The target is the mannitol operon repressor from Alteromonadales, possibly a single domain of it: MKSTIESMQTINVPINEEESIPLMEAITRLPTLRGSLTLIMDQLDILLQSALEQSFQGEDEATRYVTAPLLTQESPLHDSLLKARLLVALGKIDATVFADIEHLGHLRQQLINSPEEVGFTSAVALNALGTLNHFDSMLLQQFEMRLQNVPEDPDLSAQYLTTVESSIRAALALSVQTIAQKIAT

The starting design is a 68-residue minibinder: SRERKILLRIFIKPLIEMVDNDDDDDFKEVFLNVIKRRFGLDNEEVKELMIKLGLDEEKAKEFLEKFD

Predicted complex (target, then binder):
């Protein structure tokens, strides 16, 4: 729902159906990696909750009655990683999807705790993206090579880094979409 | 879908920028191949999208011919 685009200043963006920013577009437009990861983790939680609810809808009525309390906000299963663990146990997502959700959450927490802004082209970001099972390894290799060869001319380096950042944002959006699809399936 | 179309535009825009700036051929090729593989597009379809999103037609043709 809300926009956290302005880093430490959370900005409430008025929400209506037509003005909602799709997650994939938000990843390409948000000014900070921290803001992007916050929206990513919020969306993944929504998808994890939905997948869990659907899993119980396929059970008989008696089973659903017994398990319904687990789906409430007061439940021990309110935590996204606990939802993901249960979905692995139910055979609905595999361990590689769980690991990626965990690593994205860890990166987000690392960025929240960081006193300095960590950008998409930072070593911290690329190292974390390299831990993801669903991040394109060929693109990651290219990003790493290009960040080792940034031009010395300040005018050229700014343009160069902008293109690399846009490319990283695209690759992250693809990765998140893949993870989200595996949760929703 | 809408999500597929959005994601495709997100990928095409950096590719246009790479071509406009005569960026590294290896980077452009890897990016192009991801687009083609992920979205099931051929070179003509990618060319049409690049032109639609603002790349000069001659540059688009030259680029796609290089990686035919």

The site is mostly helical. The binder's first helix runs past target P22, M24, T28 and the stretch from Q159 to Q177. Its second helix covers target M138, L139, Q142 and F143, with salt bridges from the binder to target D136 and R146 on either side. All structures and binding outcomes here are computed predictions, not measurements.

The first candidate, E3N, is expected to be a weaker binder than the starting design. Neither side chain at this first-helix position holds a steady target contact. The pose shifts, but the contacts do not explain the loss.

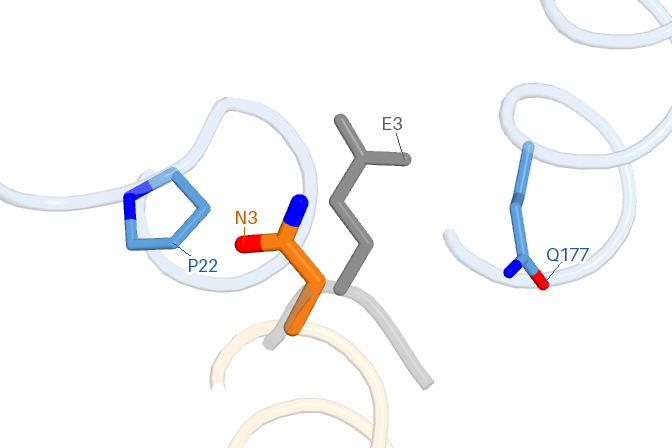
E3N near target P22 and Q177, with the old side chain gray, the new one orange and target residues blue. Throughout, dashed lines are the polar contacts of just the one model drawn; the text counts only contacts that most of the models share.

Predicted binding is reduced with I6K and F31N together. Binder I6 packs on target P22, whereas lysine finds no steady partner. In the second helix, asparagine keeps F31's contact with target L139 but replaces packing on S167 with a hydrogen bond, and the pose shifts. Both substitutions give up nonpolar surface, a plausible cost that cannot be assigned to either alone.

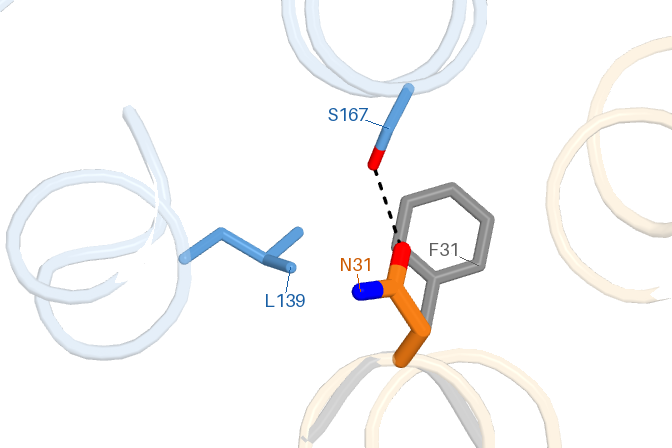
F31N with target L139 and S167, the old binder laid onto the new pose.

M18R with D24G is predicted to impair binding severely. Binder M18 only grazes target T163 and S167, and loop residue D24 lies at the fringe of target Q142 and R146. The candidate cannot be placed reliably, so the new charge and the more flexible loop both remain suspects.

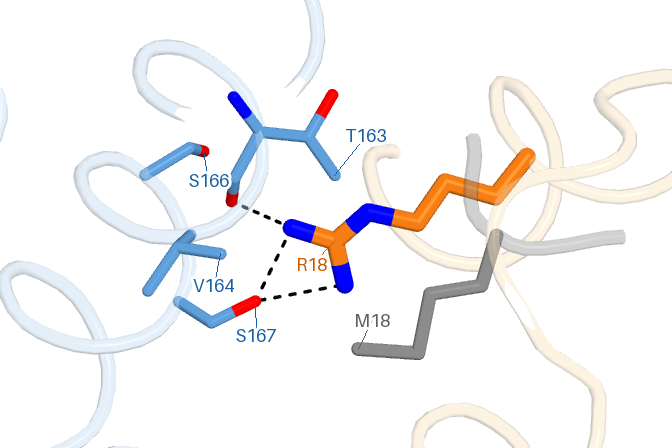
M18R with target T163, V164, S166 and S167.

With V34L, the modelled interaction gets much weaker. The valine packs on target L139 from the second helix, while leucine yields no dependable complex. Since both are hydrophobic, the spot probably needs the shorter shape.

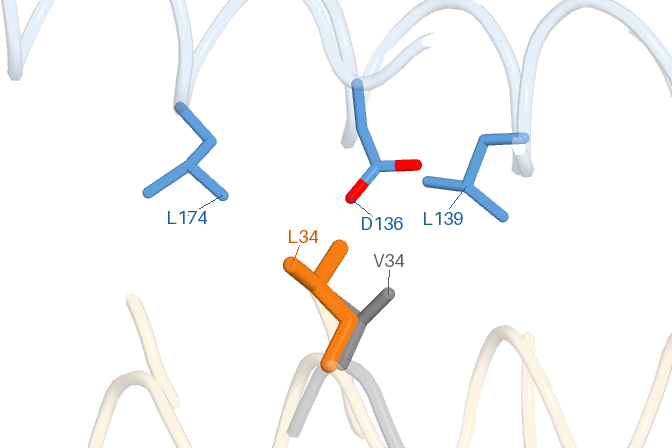
V34L with target D136, L139 and L174.

M18R paired with V30M is far inferior by the score. Binder V30 sits against target M138, L139 and Q142, and the candidate has no trustworthy pose. Arginine 18 is common to this loss and the one with D24G, which casts suspicion on it, though the longer methionine could also crowd the interface.

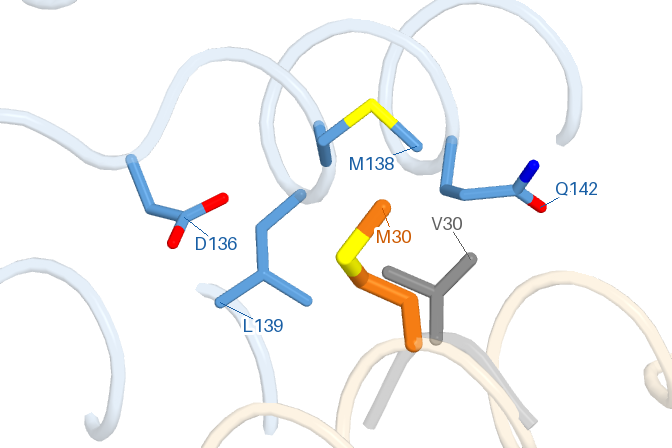
V30M with target D136, M138, L139 and Q142, the variant laid onto the earlier design's pose.

N21S is predicted to impair binding. Late in the first helix, the asparagine both packs on and hydrogen-bonds to target Q159. Serine keeps neither contact, presumably because it is too short.

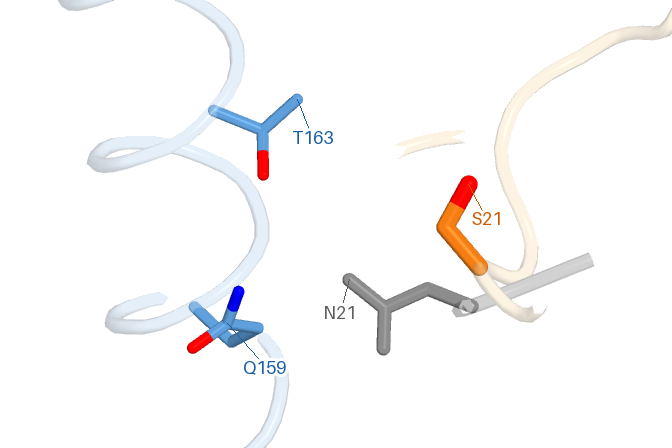
N21S with target Q159 and T163.

F31L is expected to be a much weaker binder. The ring lies on target L139 and S167, and with leucine the docking becomes uncertain. Together with the earlier asparagine, this suggests a preference for a broad aromatic face, which hydrophobicity alone does not satisfy.

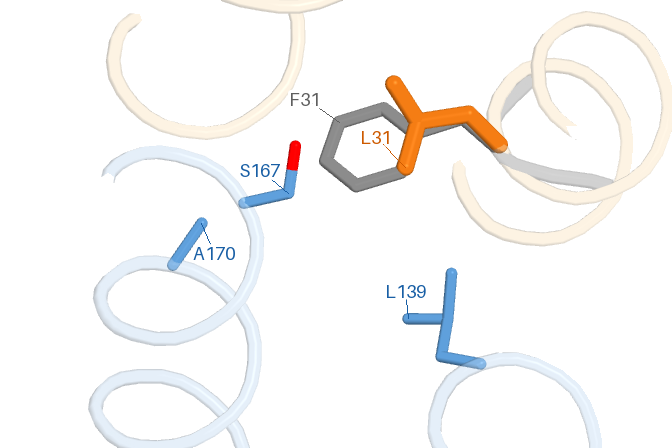
F31L with target L139, S167 and A170.

Predicted binding is sharply reduced by L7H. The leucine packs on target Q177, while histidine leans on target M24 instead. Binder I6 loses target P22, and binder E17 switches its hydrogen bond from target T163 to S166. A polar ring here seems to disturb how the first helix sits.

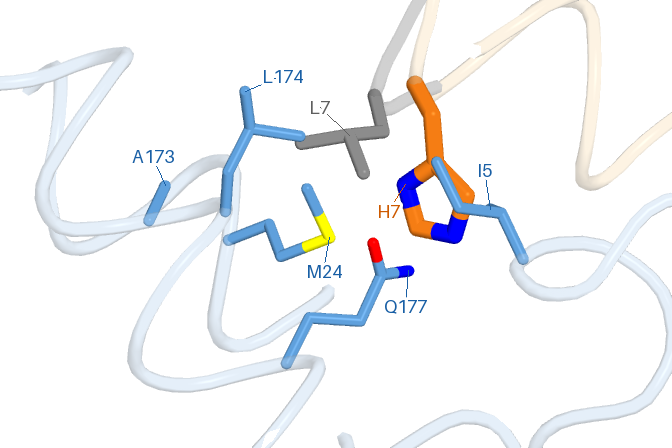
L7H with target I5, M24, A173, L174 and Q177.

E17A leaves predicted binding essentially unchanged. The glutamate's hydrogen bond to target T163 gives way to a glancing contact, so that bond appears to contribute little. The starting design remains the incumbent.

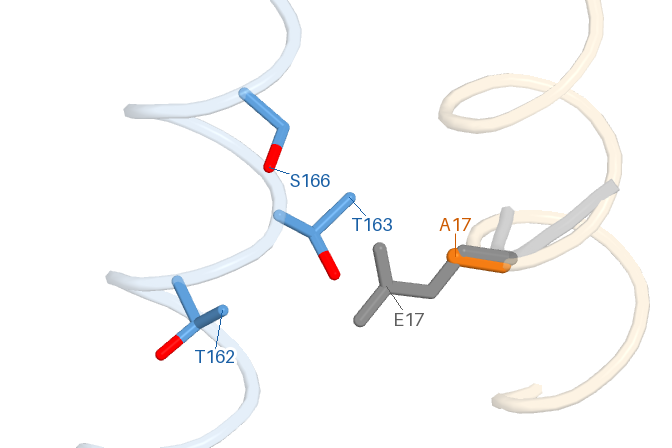
E17A with target T162, T163 and S166.

L53Y is superior by the score and becomes the incumbent. Neither residue at this third-helix position steadily touches the target. The only new contact puts binder R9 near the like-charged target R29, which does not explain a gain; any benefit is probably indirect.

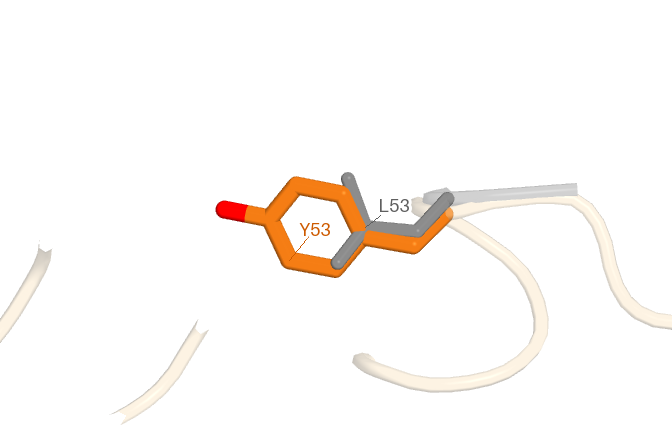
L53Y, with no target residue close enough to be drawn.

With E17K and R37Q added, the modelled interaction stays about the same, and neither is kept. Lysine only brushes target T163, glutamine gives up the salt bridge to target D136, and binder R9 no longer approaches target R29. Both lost polar contacts look dispensable, although offsetting effects are possible.

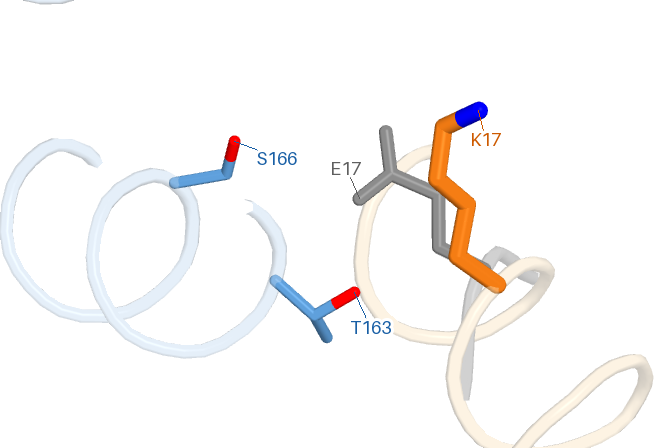
E17K with target T163 and S166.

I6F with F27I is predicted to impair binding greatly. In the incumbent, I6 rests on target E25, and F27 spans target Q142, F143 and R146. The candidate has no reliable pose. Removing a well-packed ring could be responsible, as could adding bulk at position 6.

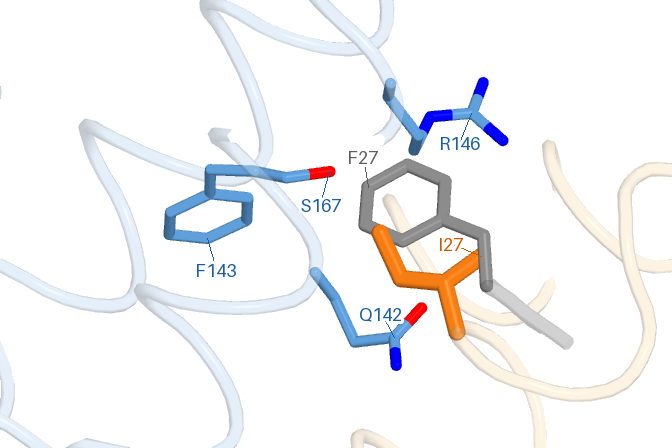
F27I with target Q142, F143, R146 and S167.

Predicted binding is improved by R2L with D23M, and this candidate becomes the incumbent. Position 2 has no steady contact before or after. In the loop, methionine trades the aspartate's salt bridge to target R146 for packing on target Y160 and T163. Binder E17 and N21 engage target T163 further, binder E3 hydrogen-bonds to target Q177, and the R9 approach to target R29 disappears. Covering the tyrosine with a flexible nonpolar side chain is a plausible benefit, but the two substitutions share the credit.

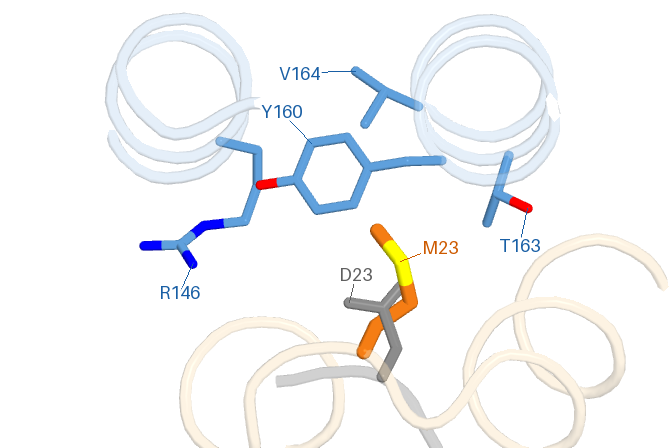
D23M with target R146, Y160, T163 and V164.

On this new background, E3N makes no real difference to predicted binding and is not kept. The glutamate's contacts with target Q177 are replaced by hydrogen bonds to target T10 and the backbone of Q9. These alternative partners may explain why a substitution that lost ground earlier is now tolerated.

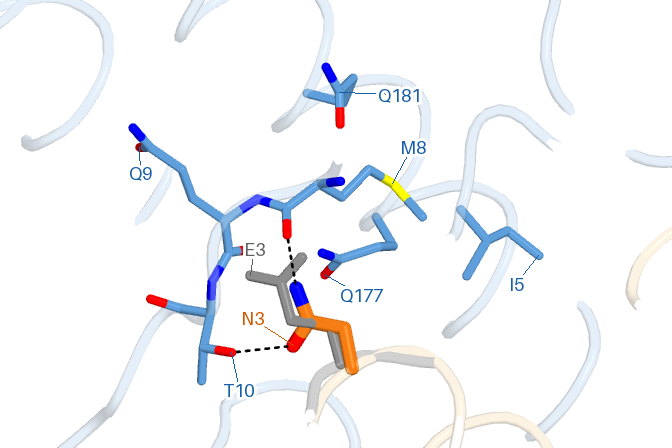
E3N with target Q9, T10, Q177 and their neighbors.

P14R with M23D is about level with the incumbent by the score, so neither is carried forward. In the first helix, proline packs on target S166 and S167, while arginine packs on and hydrogen-bonds to S166. Aspartate 23 recovers the salt bridge to target R146 but abandons Y160 and T163, and the binder's N-terminus settles against target T10. A gain at one position could be masking a loss at the other.

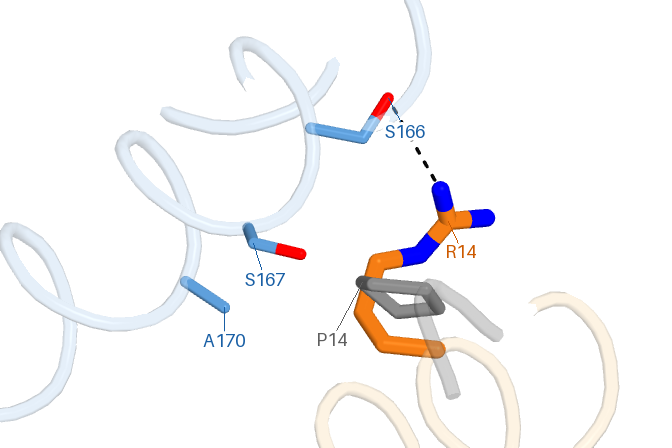
P14R with target S166, S167 and A170.

The modelled interaction gets stronger with P14V alone, which becomes the incumbent. Valine keeps the packing on target S166 and S167. Binder D24 gains a hydrogen bond to target Y160 and binder D26 a salt bridge to target R146, while binder E3 loses its bond to target Q177. Replacing proline restores a backbone hydrogen-bond donor, which may let the helix and the following loop settle better.

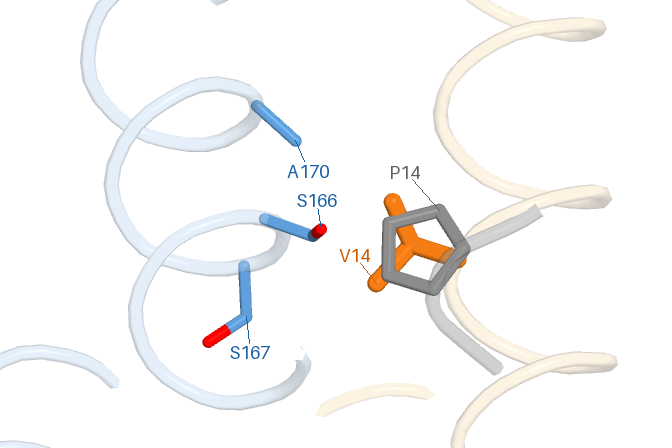
P14V with target S166, S167 and A170.

The best design carries R2L, P14V, D23M and L53Y. It has a confidently modelled interface and is expected to be a much stronger binder than the start: SLERKILLRIFIKVLIEMVDNDMDDDFKEVFLNVIKRRFGLDNEEVKELMIKYGLDEEKAKEFLEKFD

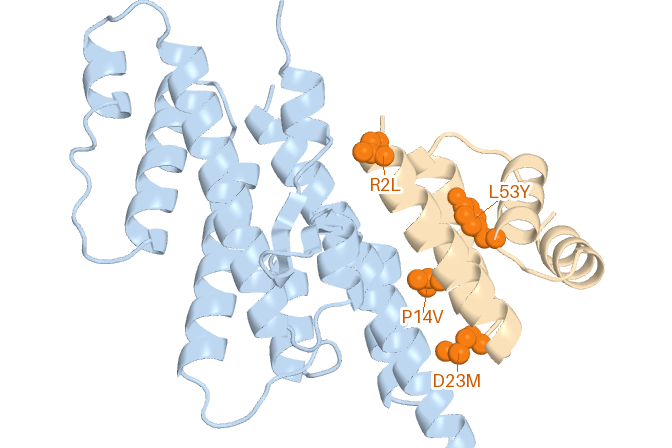
The whole final complex, with the target pale blue, the binder pale orange and the side chains that differ from the start as orange spheres.

The predictions favor a closely fitted nonpolar core. The clearest preferences are binder L7 against target A173, L174 and Q177, the aromatic F31 over target L139 and S167, and the compact V34 on target L139. Binder I6, F27 and V30 are worth keeping, though they were changed only in pairs. The untested I10 and F11 complete the core around target A170.

Around that core, the predictions favor asparagine at binder position 21 to reach target Q159, and valine over proline at 14. With less certainty, they favor methionine at 23 on target Y160, with nearby aspartates serving target R146. Tyrosine at 53 helps for reasons the contacts do not reveal, while binder positions 17 and 37 look tolerant. Avoid polar replacements in the core, a longer side chain at 34, a smaller one at 21 or 31, and probably arginine at 18.